Designing a minibinder against a phage portal protein

The binder covers a mostly helical surface on the phage portal protein of Lactobacillus gallinarum, where acidic side chains surround patches of nonpolar ones. It is a 67-residue minibinder that lays two helices against this surface.

Target sequence, possibly one domain of the protein: MAEDISAFLKKNVEDVIKVKEVNIKRFNKPFKIKSLTEDEVTNLRKIATVKTVNRRTGQTTTSTDDDRFSSLIVAKSVVYPDLDNAELQTDYGTPGDPEKLLGKMLRPGEYNKLAEAVMEASDLGESTDDLVEKTKN

Starting binder: DDDDEDRELRRQSYINHIEFFRRAIAELTELLASGKAGGEIRAKAERKLRRAIEFAEMYERMLARSQ

All structures and binding outcomes here come from computation, and none is measured. Each trial mutates the running best, which is initially the starting binder. Residues belong to the binder unless marked as the target's.

1. Q: Which better describes the K48A+R65K variant: a stronger predicted binder than the running best, or a weaker one? A: Neither; it is predicted to bind about equally and is not kept. On helix 2, K48 hydrogen-bonds to the backbone of target E126 and lies against target E126 and L131, whereas alanine only grazes target L131. K65 loses the arginine's salt bridges to target D66 and D67. These contacts appear dispensable here, perhaps because exposed polar pairings gain little over contact with water.

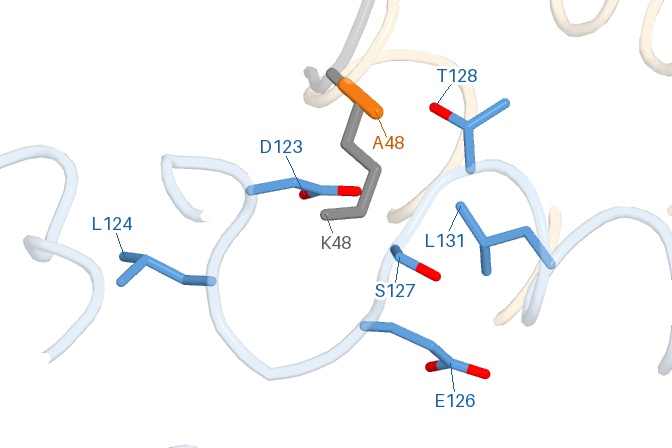
K48A near target E126 and L131, with the old side chain gray, the new one orange and target residues blue. Throughout, dashed lines are the polar contacts of just the one model drawn; the description keeps to bonds found in a majority of the models.

2. Q: If R51I+R61Q were the only difference from the running best, would predicted binding remain the same? A: No, it would fall sharply. On helix 2, R51 forms a salt bridge with target E38, rests on target V41 and hydrogen-bonds to target T42, while R61 pairs with target D66. The variant cannot be placed reliably on the target. Removing positive charges that face acidic residues is a plausible cause, though either mutation could be responsible.

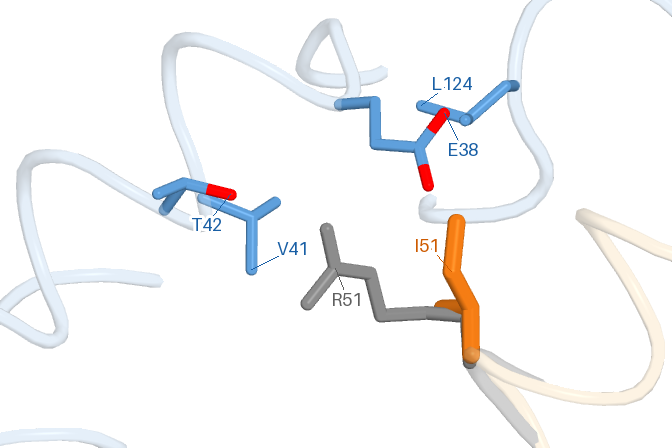
R51I laid onto the earlier design's pose, near target E38, V41 and T42.

3. Q: Where does R51S+R61Y belong: stronger predicted binder, weaker, or no change? A: Weaker, by a large margin. The same arginines give way to a small polar residue and an aromatic one, and again no trustworthy binding position emerges. Neither replacement can form a salt bridge with target E38 or D66, which suggests that at least one of these charges matters.

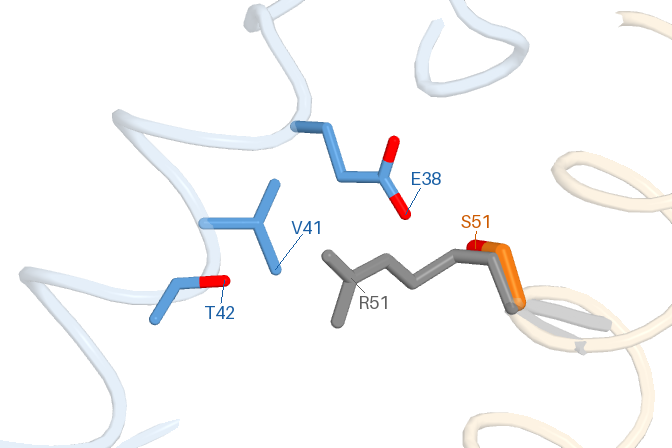
R51S laid onto the earlier design's pose, near target E38, V41 and T42.

4. Q: If R61Y+R65H were made, would you expect a stronger or weaker binder? A: Much weaker in the prediction, with an uncertain placement. R51 stays, but the arginines facing target D66 and D67 become tyrosine and a mostly uncharged histidine. Since trial 1 tolerates losing the R65 salt bridges, suspicion falls on R61, or on stripping all the positive charge from this spot.

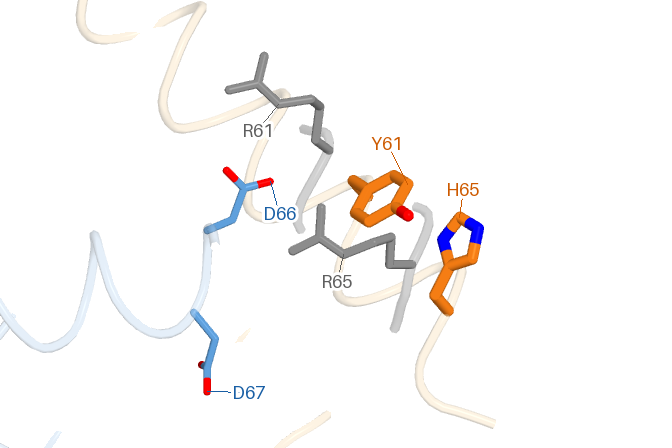
R61Y+R65H beside target D66 and D67.

5. Q: Claim: Y14F+F55W is a better predicted binder than the running best. Agree or disagree? A: Disagree; it is predicted to bind worse. Y14 on helix 1 only brushes target D67, and phenylalanine makes no lasting contact. F55 on helix 2 sits against target V41, F69 and I73. Tryptophan keeps target I73 and reaches target M119 but leaves the others, so the larger ring may fit this nonpolar patch less well.

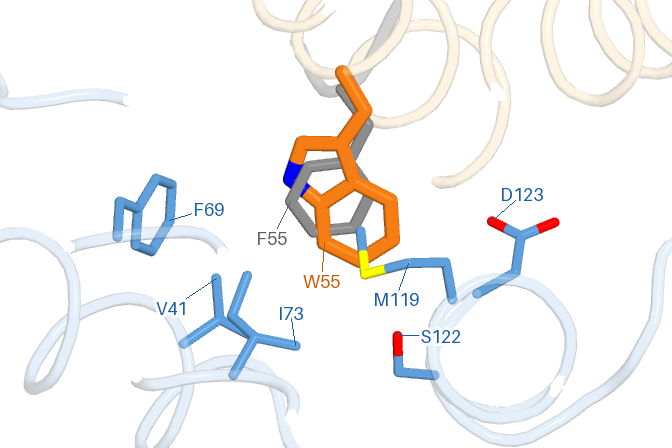
F55W among target V41, F69, I73 and M119.

6. Q: Is L9I+M58S a predicted improvement over the running best? A: No, it is a large step backward, and the model finds no convincing complex. L9 on helix 1 bonds to target N112 through its backbone, which isoleucine could in principle also do. M58 on helix 2 lies against target D66 and F69. Serine is probably too short and polar to cover that aromatic ring, although the mutations are not tested separately.

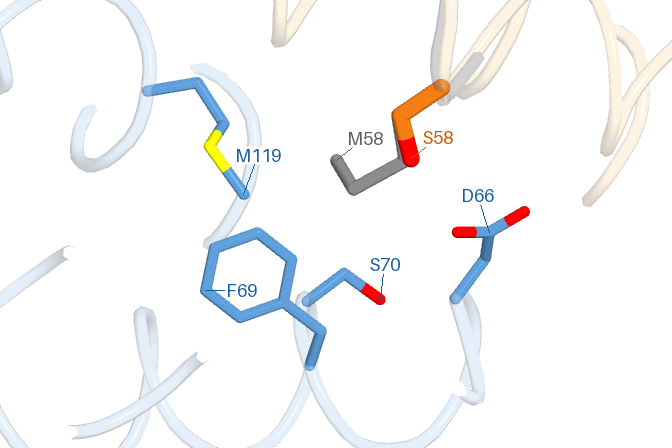
M58S laid onto the earlier design's pose, near target D66, F69 and S70.

7. Q: Which better describes H17I+Y59F: a stronger predicted binder than the running best, or a weaker one? A: A stronger one, and it becomes the running best. I17 on helix 1 keeps the histidine's contacts with target E116 and M119, and F59 on helix 2 stays on target M119. Nearby, F55 also reaches target M119, and M62 gains target S70. Both mutations remove polar groups beside the target's methionine, which may make it easier to bury, but neither can be credited alone.

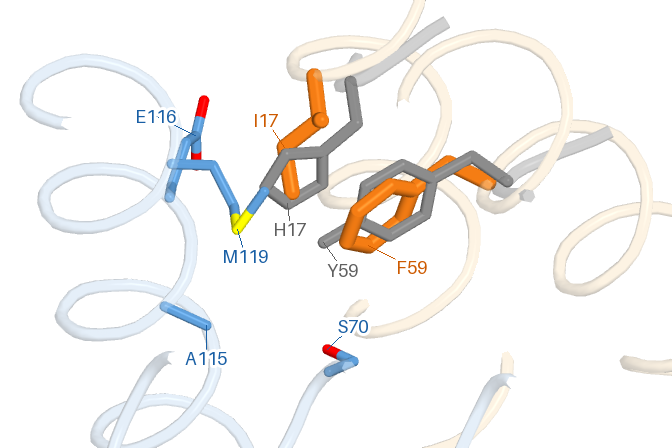
H17I+Y59F near target A115, E116 and M119.

8. Q: If M58L+R61K were the only difference from the running best, would predicted binding remain the same? A: No, it would decrease. L58 still touches target D66 and F69, and K61 still pairs with target D66. Elsewhere, M62 leaves target D67 and K48 loses some contact with target D123 and E126. Methionine's flexibility or arginine's broad charged tip may fit better than these close substitutes.

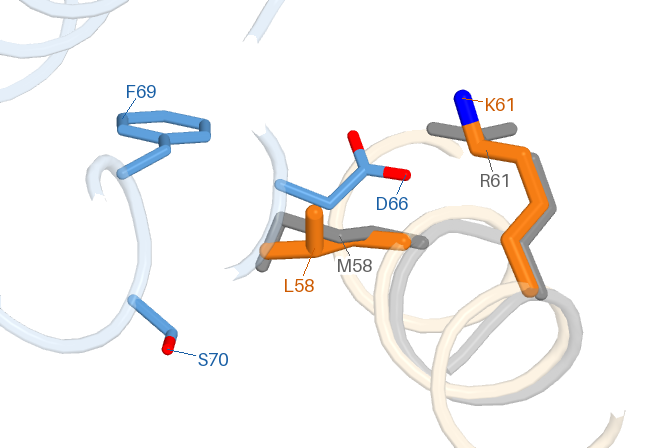
M58L+R61K near target D66, F69 and S70.

9. Q: Where does F21E+R47A belong: stronger predicted binder, weaker, or no change? A: Essentially no change, so it is not kept. F21 on helix 1 rests on target M119, which glutamate hardly reaches. Position 47 on helix 2 only skims target E38, as either arginine or alanine. Neither original side chain seems essential, though new contacts, including a hydrogen bond from R51 to the backbone of target L36, may offset a loss.

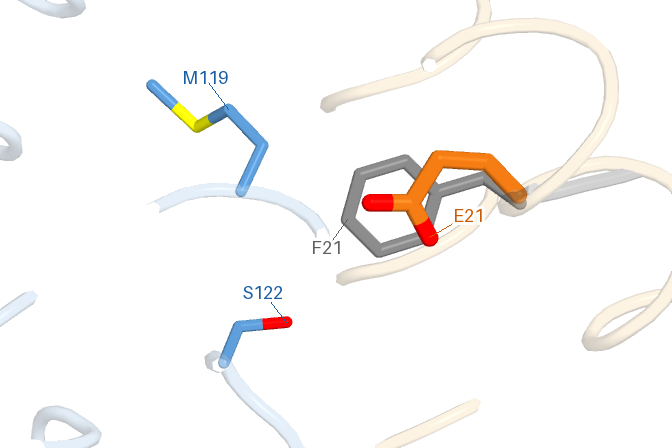
F21E beside target M119 and S122.

10. Q: If K48F+F55V were made, would you expect a stronger or weaker binder? A: Far weaker, the prediction says. F48 stays against target E126 and L131 but loses the lysine's backbone hydrogen bonds and its salt bridge to target D123. V55 no longer reaches target F69, I73 or M119, and R51 loses its pairing with target E38. Since position 48 tolerates alanine in trial 1, the emptied nonpolar patch is the likelier cause, though a ring at 48 may also hurt.

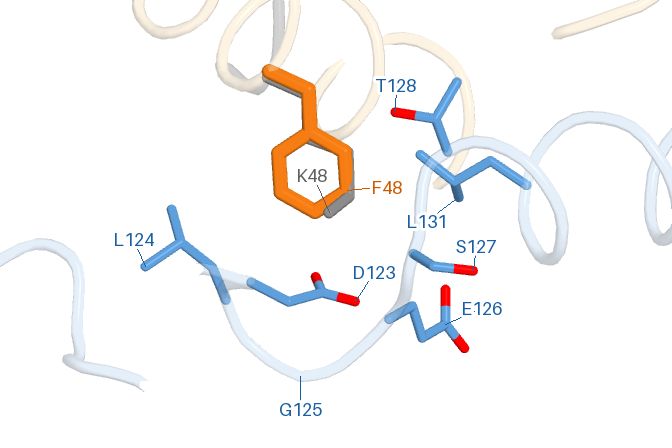
K48F near target D123, E126 and L131.

11. Q: Claim: K44G+R61A is a better predicted binder than the running best. Agree or disagree? A: Disagree; it is predicted to bind much worse. K44 on helix 2 pairs with target E126 and leans on target L131. Glycine gives up the salt bridge and most of the packing, and may loosen the helix. A61 loses target D66. The result fits a need for positive charges opposite these acids, without showing which matters more.

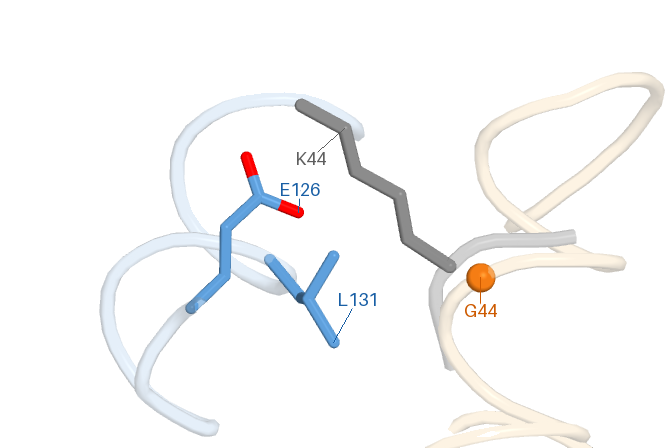
K44G near target E126 and L131.

12. Q: Is I17F+K48H a predicted improvement over the running best? A: No, it is a major step backward. F17 keeps target E116 and M119 and adds target A115, while neighboring N16 stops packing against target E116. H48 keeps the hydrogen bond to the backbone of target E126 and adds target S127, but loses target D123. Crowding by either ring is possible, although the contacts do not explain so large a drop.

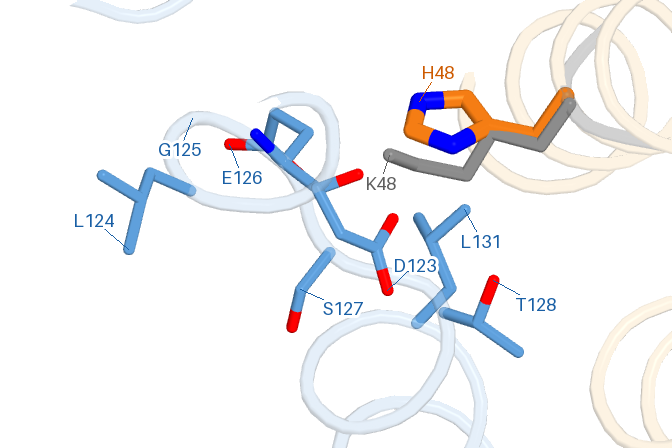
K48H near target D123, E126, S127 and L131.

13. Q: Which better describes F20V+K48F: a stronger predicted binder than the running best, or a weaker one? A: A weaker one. F20 on helix 1 lies over target E120, which valine is too short to reach. F48 touches target S127 and L131 without the lysine's polar bonds, and K44 loses its salt bridge to target E126. Both the missing ring at 20 and the added ring at 48 could contribute.

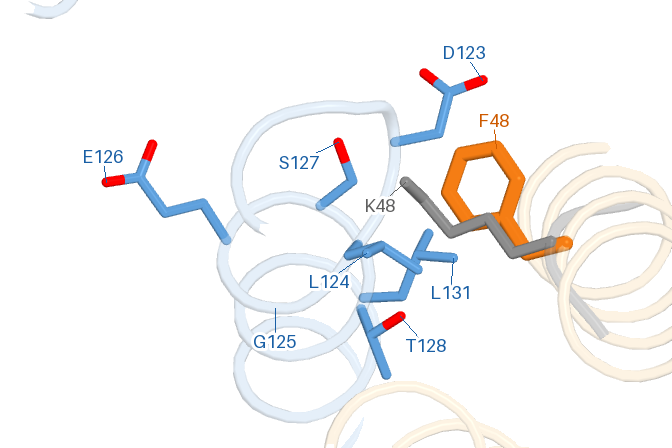
K48F near target E126, S127 and L131.

14. Q: If D1S+F21H were the only difference from the running best, would predicted binding remain the same? A: No, it would increase, making this the running best. Position 1, at the binder's loose tip, has no stable target contact before or after. H21 rests on target M119 as phenylalanine does. Further along helix 1, E27 gains target T128, and L31 gains target L131 and V132. The smaller ring may let the helix settle closer, or shedding a negative charge may suit this acidic target.

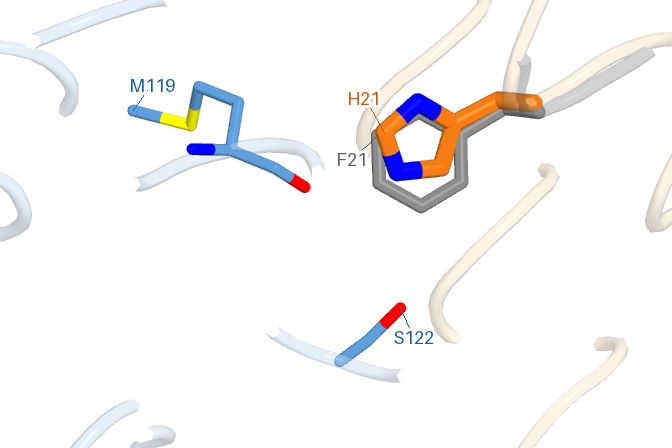
F21H beside target M119 and S122.

15. Q: Where does E54M+M58Q belong: stronger predicted binder, weaker, or no change? A: Weaker, and greatly so. On helix 2, M54 trades the glutamate's salt bridge with target R45 for contact with target D66 and F69. Q58 leaves target F69 and hydrogen-bonds to target D67, S70 and the backbone of target D66. The binder shifts, with I17 losing target M119 and L31 losing target L131 and V132. The new hydrogen bonds apparently cannot repay the lost packing and charge pairing.

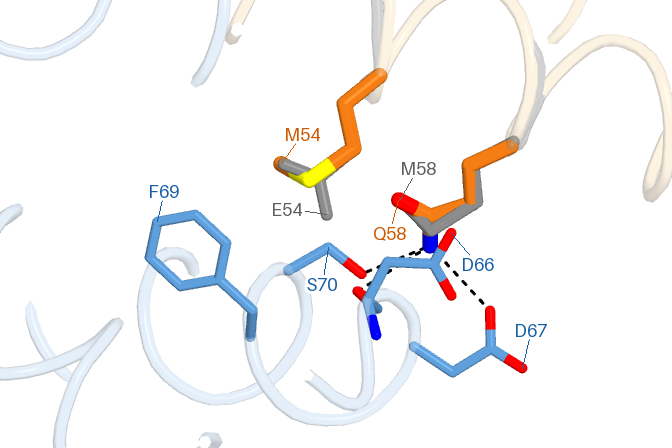
E54M+M58Q, with the old binder laid onto the new pose, near target D66, D67, F69 and S70.

16. Q: If F20H+A45Y were made, would you expect a stronger or weaker binder? A: Neither; predicted binding is comparable, and the running best stands. H20 still covers target E120 and adds hydrogen bonds to its backbone and to target D123. On helix 2, A45 just grazes target L131, while tyrosine reaches target D130. L31 loses target V132 and K44 loses target L131, so gains and losses may cancel.

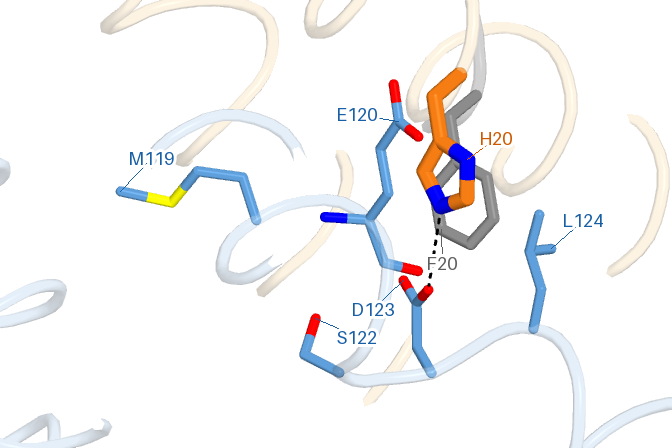
F20H near target E120 and D123.

17. Q: Claim: D6A+A26T is a better predicted binder than the running best. Agree or disagree? A: Disagree; it is predicted to be about equal and is set aside. On helix 1, A6 touches target P108 just as aspartate does, so that contact seems not to need a charge. Position 26 stays clear of the target with either side chain.

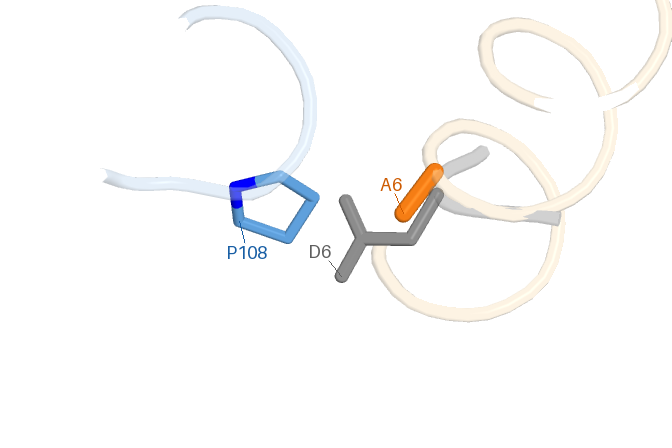
D6A beside target P108.

18. Q: Is F20Y+K48R a predicted improvement over the running best? A: No, it is on par and is not carried forward. Y20 keeps a ring on target E120 and hydrogen-bonds to its backbone and to target D123. R48 preserves the lysine's contacts and adds packing on target D123 and E126. As in trial 16, extra hydrogen bonds bring no clear gain, perhaps because they only replace bonds to water.

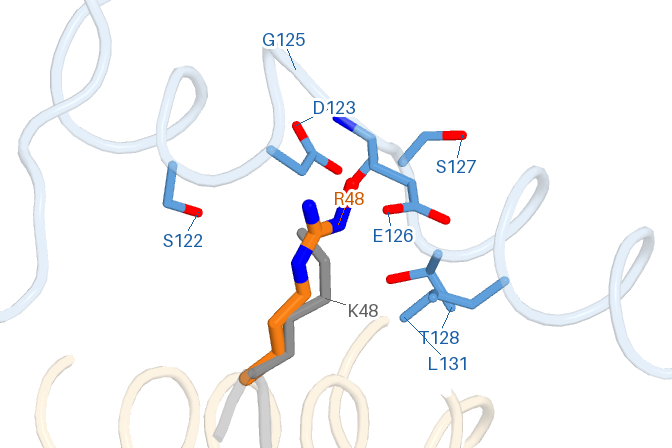
K48R near target D123, E126 and L131.

19. Q: Which better describes S13G+K36A: a stronger predicted binder than the running best, or a weaker one? A: A weaker one, so it is dropped. Position 13 on helix 1 only brushes target N112 and E116, and position 36 in the loop only brushes target T135, before and after. These contacts explain little. Glycine may destabilize the helix, or the lost positive charge may matter; meanwhile L31 slips off target L131 and V132.

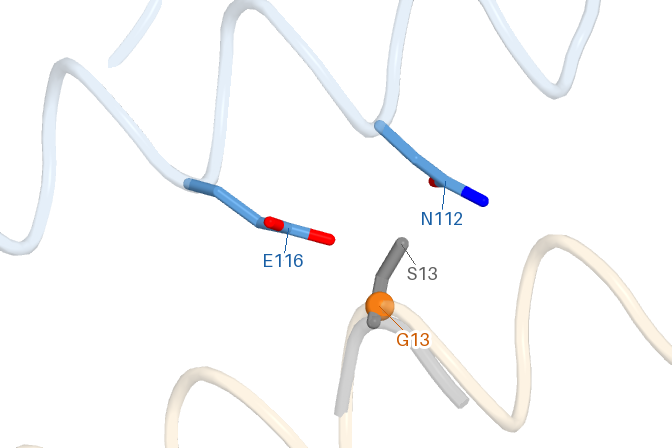
S13G near target N112 and E116.

The overall best is the design from trial 14, carrying D1S+H17I+F21H+Y59F. It is predicted to bind far better than the starting binder, with a confidently modelled interface.

Final binder: SDDDEDRELRRQSYINIIEFHRRAIAELTELLASGKAGGEIRAKAERKLRRAIEFAEMFERMLARSQ

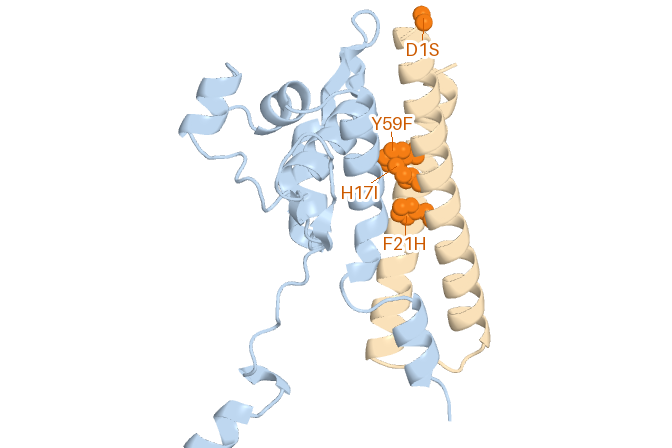
The final complex, with the target pale blue, the binder pale orange and side chains that differ from the start as orange spheres.

The predictions favor a nonpolar center flanked by matched charges, although paired mutations leave each position's share uncertain. In the center, they favor F55 against target F69 and I73, M58 against target F69, and I17 and F59 around target M119, with H21 alongside. Position 20 suits a ring over target E120, whether phenylalanine, histidine or tyrosine, and the best design also rests L31 on target L131, V132 and T135.

Around that center, the predictions favor R61 opposite target D66, since every variant replacing it fares worse. They also support keeping R51 for target E38, K44 for target E126 and E54 for target R45. Positions 6, 26 and 47 appear forgiving, and position 48 accepts lysine, arginine or alanine. The changes to avoid, as judged by the predictions, are resizing F55, replacing M58, putting a ring at 48, introducing glycine into the helices and trading away packing for extra hydrogen bonds.